Client: The target is a PqqD family peptide modification chaperone from an Actinomycetes bacterium.

Target sequence: MMPFADEVVRSGFVPIPGASVVAAYLDDEAVLYDTSSRHSALLNRTSMVIWSGCDGRATVSEICARVARLFSLPSTAVEADVEAAIRRFGESGFLHGVDPAPEMVPPDS

Starting minibinder: QSLKETRRLLIESTKNAAKLIRERAAALGLLSADSDYISVNFSEDPEGKKIMDYFARLVREFKRLEAQ

Co-folded model of the target and the binder:
């Protein structure tokens, strides 16, 4: 498993939530909990929206577009915040690393 | 009655436990208004540990029910 470096968290990266990670959504906040490591995080609305895009299917670029749309900003204006949030999720153990294939679309799962 | 109602009650209990986690973190001054992401560590707080263990049990039961 590679660490979550800046180059890893780029537009083509697909964040995959850990199999032991669950989220409970409160109105405009969320609680993440990794049942295997017992680590937890409280997410504000922005981080909650970003985490909800980390479904193992969307790329960072697609997550940025979604966040930008929800906040009525250009994607370039949210890119750093989205990348930082995803990196922090990974550093806290909530995401798996992903090795993007050079020529394939990831299988649906 | 059955599995649908049990699932619904587990979801509601899990949301309530998550609310207790947030409230305990706030009471301990672990929340920051400026932070998008707050890692919560109750290692030195027995009450927070109890709430987190309860939350973990609810989540585990929910996952078990979904696997059926």

Consultant: Every structure and outcome here is a computed prediction, not a measurement.

Client: Is binding impaired by L31P and V40E in the binder?

Consultant: Yes, it is predicted to be impaired. Both original side chains rest against target L42, and binder V40 also pairs its strand backbone with target S40. The mutant has no reliable placement. Burying a charge beside a leucine may be costly, but the proline in the loop could also be responsible.

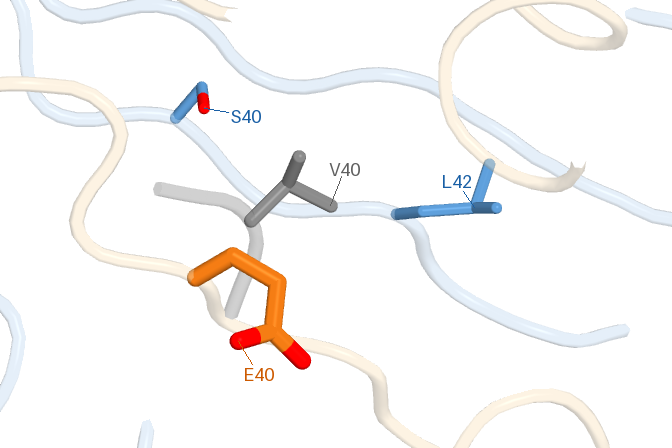
V40E beside target S40 and L42, with the old side chain gray, the new one orange and target residues blue. Each close-up shows one of several predicted models, with close polar atoms joined by dashes; only those that persist from model to model count as bonds in the text.

Client: Is the S39K and N41D design worth synthesizing if I want tighter binding?

Consultant: Likely yes: predicted binding improves, making it the best design so far. Binder K39 grazes target S92 as well as the S40 and A41 that the serine reaches, while position 41 has no lasting contact either way. Between them, binder V40 gains packing on target A41. The strand may sit better, though these contacts explain little.

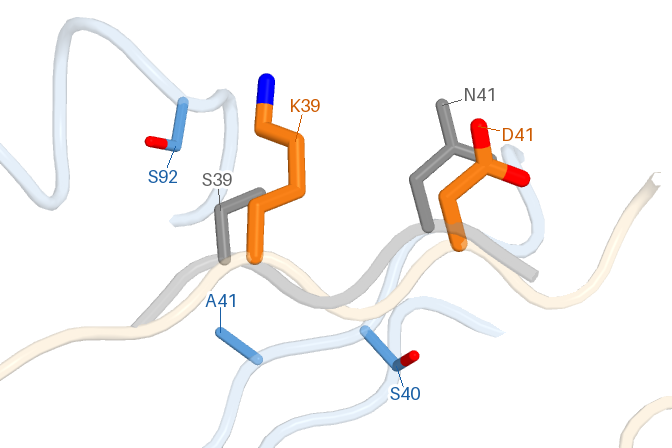
S39K and N41D with target S40, A41 and S92.

Client: Would D36F with I38E be a step backward?

Consultant: Yes, predicted binding worsens greatly. Binder D36 hydrogen-bonds to target N44 and S47 and forms a salt bridge with R88, while binder I38 pairs backbones with target L42. No dependable complex emerges afterward. Losing the salt bridge or charging the strand near that leucine could each contribute.

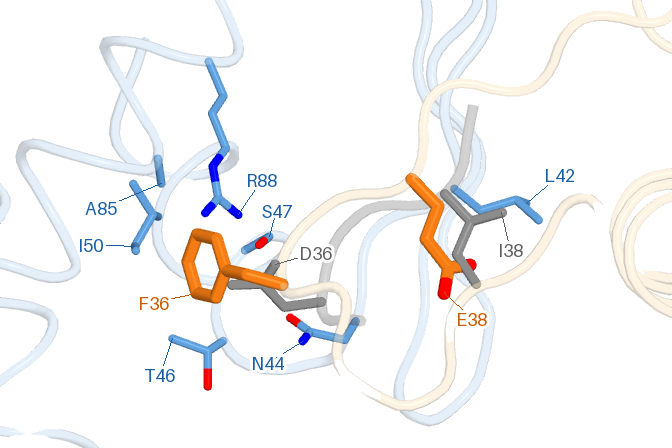
D36F and I38E among target residues including L42, N44, S47 and R88.

Client: Which binds more tightly, the F55Y design or the best design so far?

Consultant: The best design so far, by a wide predicted margin. F55, on the binder's second helix, nestles against target A24, V31 and Y33. With tyrosine, the binder's placement becomes uncertain, suggesting that this hydrophobic patch lacks room or a partner for the hydroxyl.

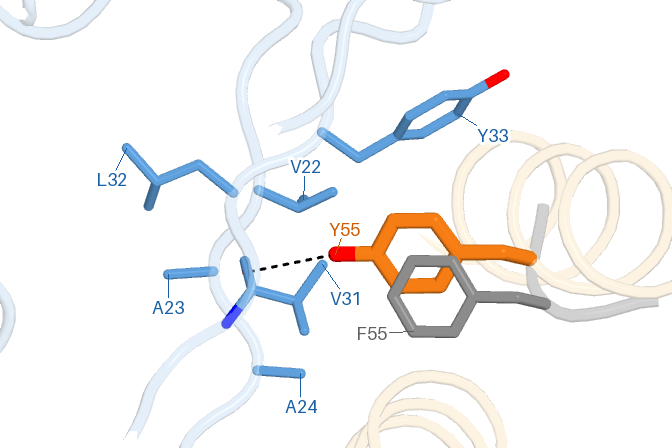
F55Y with target residues including A24, V31 and Y33.

Client: What happens when the binder carries R22N and V40L?

Consultant: Predicted binding deteriorates sharply. Binder R22, on the first helix, forms a salt bridge with target E29, and binder V40 lies against target S40, A41 and L42. The mutant does not dock convincingly. Asparagine is short and neutral, and leucine favors strands less than valine does, so either may be at fault.

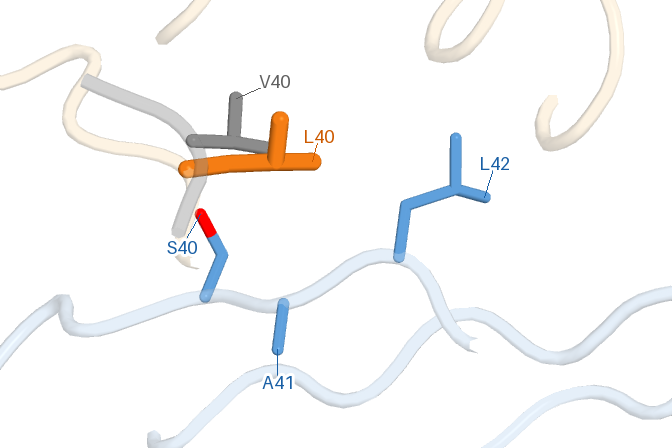
V40L beside target S40, A41 and L42.

Client: Is binding impaired by D36P and V40I?

Consultant: Not at all; it is predicted to be enhanced, and both mutations carry forward. Binder P36 keeps the backbone hydrogen bonds to target N44 and S47, though the salt bridge to R88 goes. Binder I40 retains valine's contacts, and binder L31 regains target L42. Proline may steady the loop, while isoleucine adds bulk and keeps valine's strand-friendly branching; neither is tested alone.

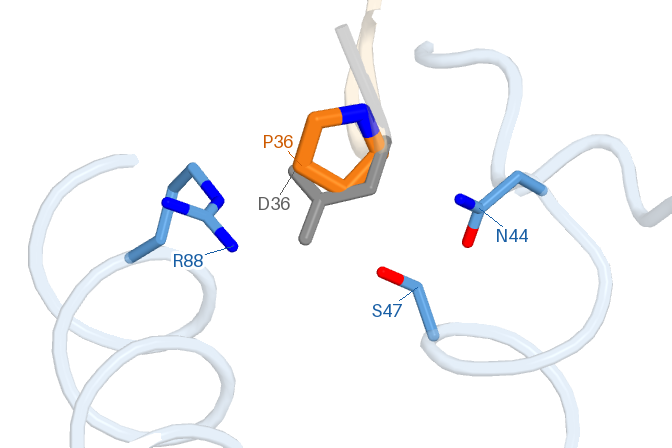
D36P with target N44, S47 and R88.

Client: Is the K49I design worth making for tighter binding?

Consultant: No, it is expected to bind far worse. K49, on the binder's second helix, has no stable contact, and isoleucine only brushes target R38. Target L42 trades binder L31 for I38, and binder D53 gains a hydrogen bond to target Y33. None of this clearly explains the drop.

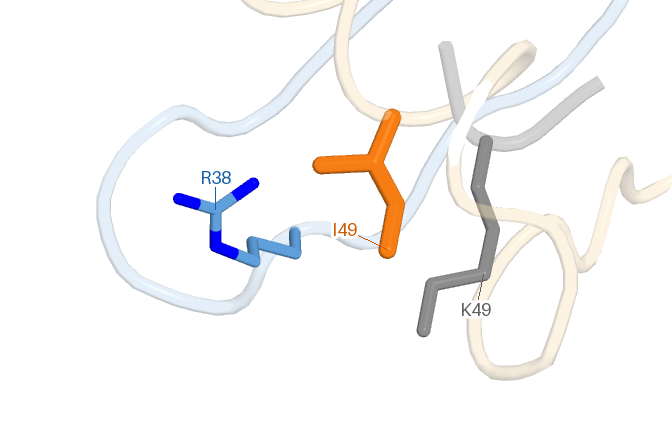
K49I near target R38.

Client: Would A18K set this binder back?

Consultant: Yes, modelled binding worsens considerably. A18, on the first helix, touches target V31. Lysine keeps that contact, hydrogen-bonds to the backbone of target L26 and forms a salt bridge with E29. However, binder R22, L31 and I40 each lose some packing, so the long side chain may gain its contacts at their expense.

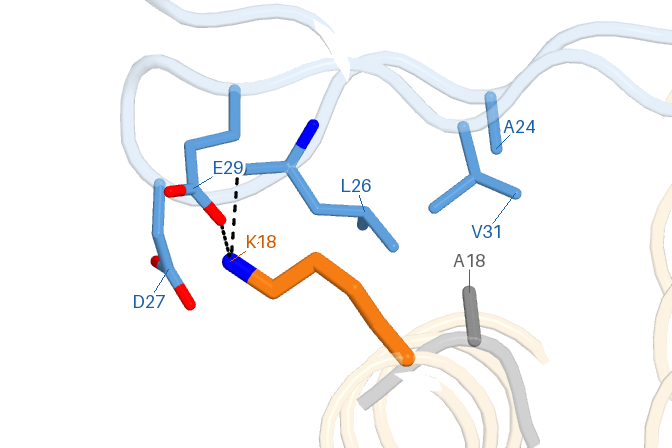
A18K with target residues including L26, E29 and V31.

Client: Compare D53W with the best design so far: which binds more tightly?

Consultant: The predictions strongly favor the best design so far. Binder D53, on the second helix, forms a salt bridge with target R38. Tryptophan leaves no trustworthy bound arrangement, perhaps because it removes the charge, adds too much bulk, or both.

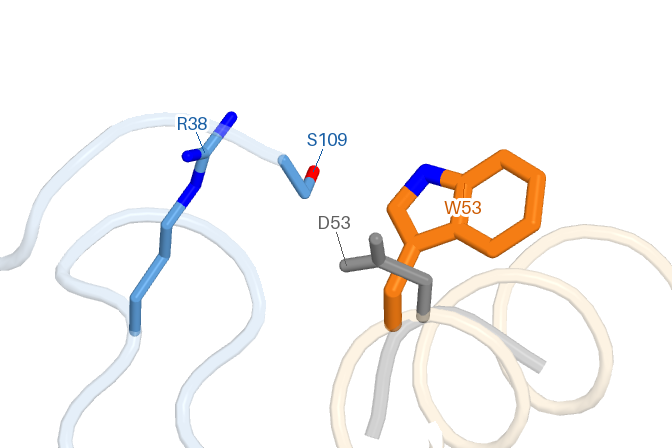
D53W with target R38 and S109.

Client: What happens to binding with Y37E?

Consultant: It is predicted to improve, giving a new best design so far. On the binder's strand, glutamate keeps tyrosine's packing on target A41 and L43 and its hydrogen bond to S92, but gives up R88, F89 and F94. A negative charge may suit the surroundings of target R88, although no salt bridge appears in this design.

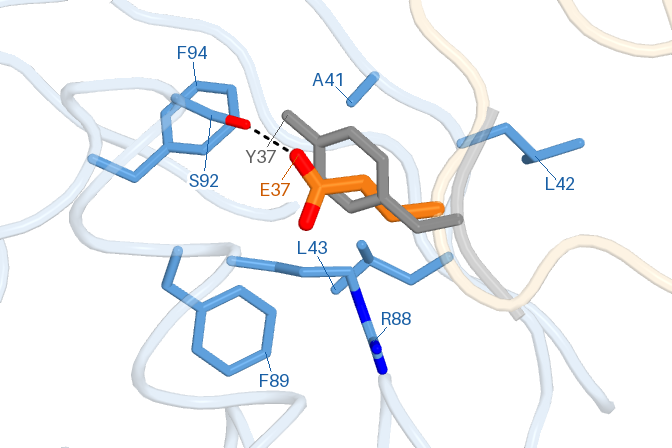
Y37E among target residues including A41, L43, R88 and S92.

Client: On this background, does A18K impair binding?

Consultant: Yes, severely, in the prediction. Lysine again reaches beyond target V31 to L26 and E29, while binder R22, L31 and P36 lose packing on target E29, L42 and R88, respectively. Extra contacts at one residue need not improve the whole interface.

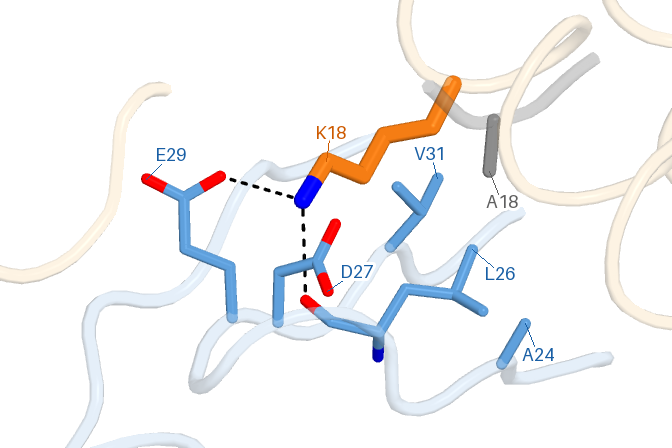
A18K beside target A24, L26, D27, E29 and V31.

Client: And is K49I worth synthesizing now?

Consultant: No, predicted binding is again far worse. Neither side chain holds a contact with the target, and binder E37 even gains packing on target R88. The contacts leave this penalty unexplained.

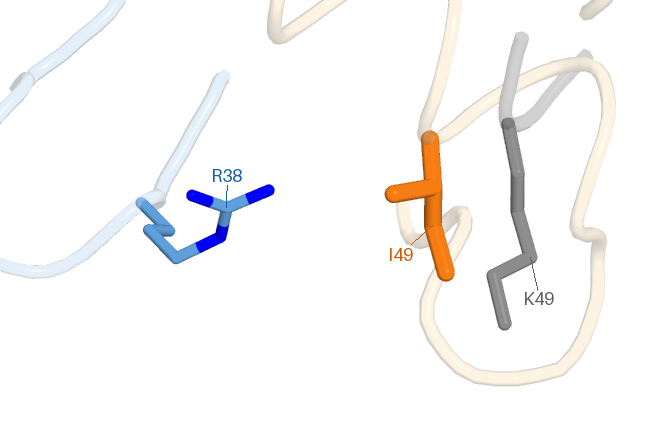
K49I shown with target R38.

Client: Would S13A be a step backward?

Consultant: No, a large predicted step forward, and it is kept. Neither serine nor alanine at this first-helix position steadily touches the target, but the binder repositions. Its T14 now lies against target A24, L26 and V31, while binder A18, R22 and L31 give up packing on target V31, E29 and L42. Alanine favors helices more than serine does, which may support this seating indirectly.

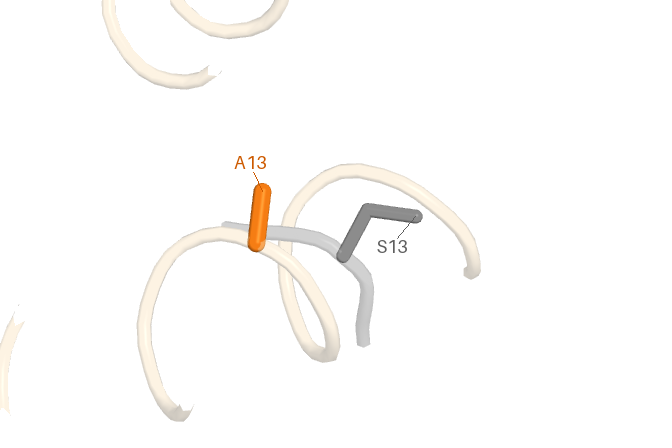
S13A, with the old binder laid onto the new pose and no target residue close enough to draw.

Client: Between S35L and the best design so far, which binds more tightly?

Consultant: The best design so far is predicted to bind much more tightly. At this loop position, both side chains merely skim target N44. Yet the binder moves, restoring its older A18, R22 and L31 contacts and losing the T14 packing. That loss may matter, but why leucine triggers it is unclear.

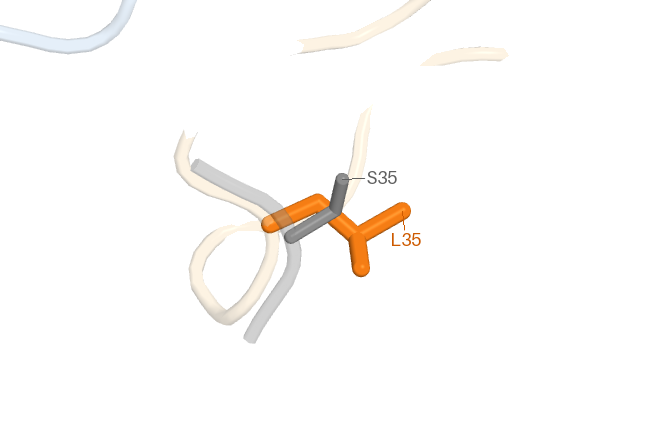
S35L, with no target residue near enough to draw.

Client: What happens when the binder carries A18L and F55L?

Consultant: Computed binding deteriorates badly. Binder A18 now sits against target L42, and binder F55 covers target V22, A24, V31 and Y33. The mutant finds no clear seat. Leucine could crowd the first site, underfill the second, or both.

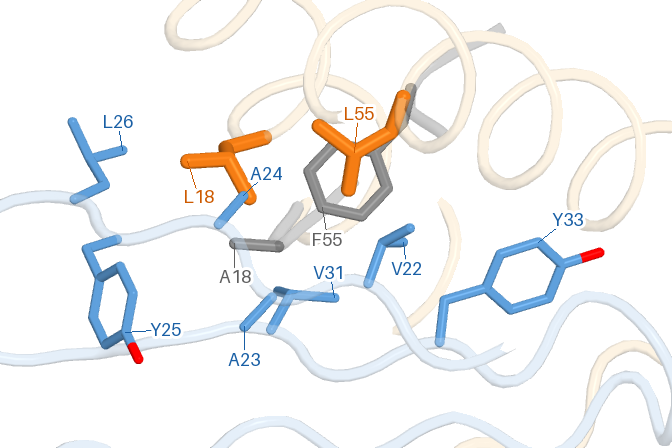
F55L and A18L with target residues including V22, A24, L26, V31 and Y33.

Client: Is binding impaired by P36H and F42N?

Consultant: No, it is predicted to be roughly preserved, so the best design so far stands. Binder H36 keeps proline's contacts with target N44, S47 and R88. Binder N42 keeps the backbone pairing with target R38, adds contacts there, and replaces packing on target S40 with a hydrogen bond. Both loop positions may tolerate these swaps because their backbones do much of the work.

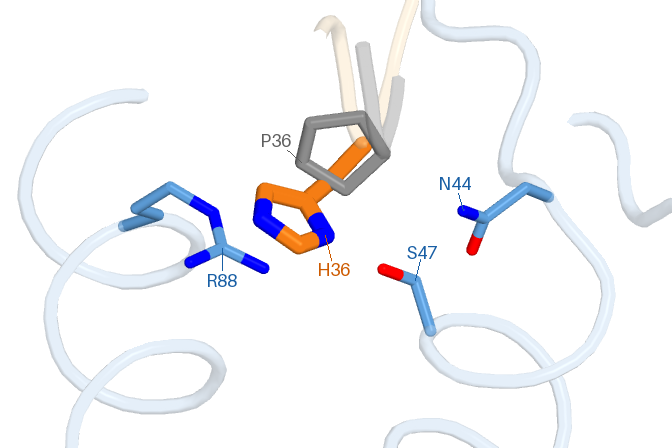
P36H with target N44, S47 and R88.

Client: Is K49R with D53S worth making for tighter binding?

Consultant: No, it is expected to bind much worse. Binder K49 now lies against target R38 despite their like charges, while binder D53 forms a salt bridge with that arginine and hydrogen-bonds to target Y33. Neither replacement keeps a steady contact, and the binder shifts, losing its T14 packing. Removing the aspartate is a plausible cause, but position 49 is also sensitive.

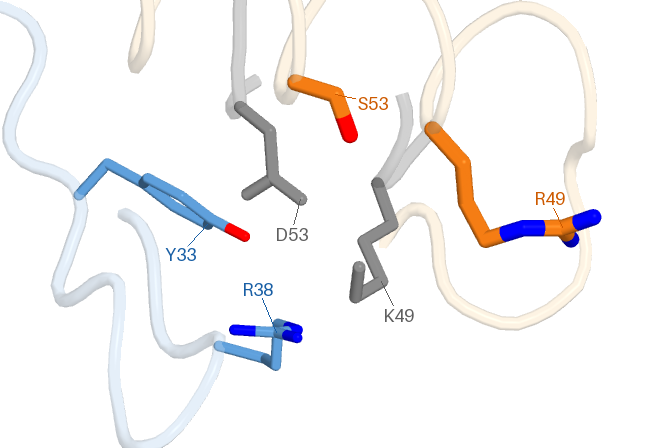
K49R and D53S with target Y33 and R38.

Client: Would the reversions E37Y and I40V be a step backward?

Consultant: Yes, predicted binding worsens greatly. Binder Y37 recovers broad packing, including target F89 and F94, but loses the salt bridge that glutamate now makes with target R88. Binder V40 keeps its backbone bonds and gains packing on target S40, A41 and L42. The binder also shifts and loses its T14 contacts; these losses may outweigh the added packing.

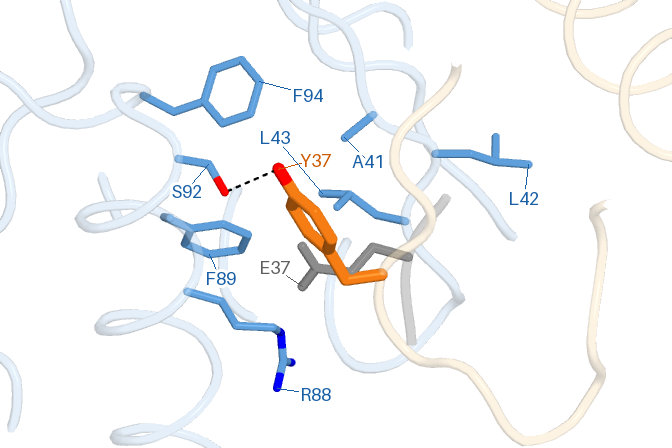
E37Y among target residues including L43, R88, F89, S92 and F94.

Client: Which design is best overall?

Consultant: The one carrying S13A, D36P, Y37E, S39K, V40I and N41D. It is predicted to bind far better than the start, with a confidently modelled interface.

Final sequence: QSLKETRRLLIEATKNAAKLIRERAAALGLLSADSPEIKIDFSEDPEGKKIMDYFARLVREFKRLEAQ

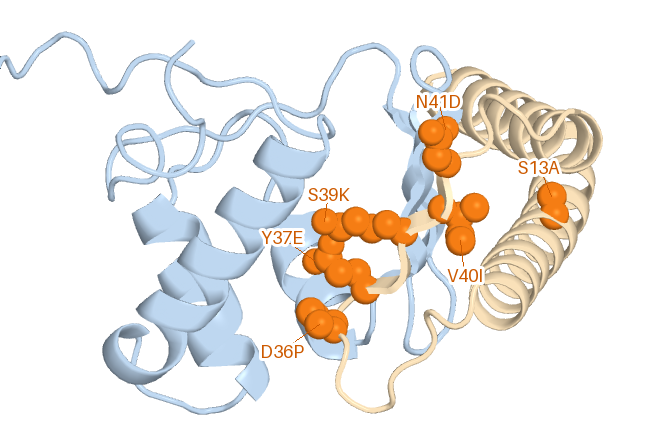
The final complex, with the target pale blue, the binder pale orange and side chains that differ from the start as orange spheres.

Client: What does this target want from a binder?

Consultant: The predictions favor backbone pairing from binder positions 36, 38, 40 and 42 to target N44, L42, S40 and R38. Isoleucine suits binder positions 38 and 40, and proline suits 36, where histidine is tolerated alongside F42N.

They also favor covering the target's hydrophobic patch around A24 and V31 with binder F55 and T14, with small alanines at binder positions 13 and 18. Complementary charges complete the interface: binder R22 with target E29, binder E37 with target R88, and binder D53 with target R38.

In the binder, the predictions argue against tyrosine at 55, lysine at 18 and tryptophan at 53. Glutamate at 38 or 40 and leucine at 18, 40 or 55 also look risky, though each appears only with another mutation. Keeping binder S35 and K49 is favored too: as S13A shows, a residue with little target contact can still matter greatly.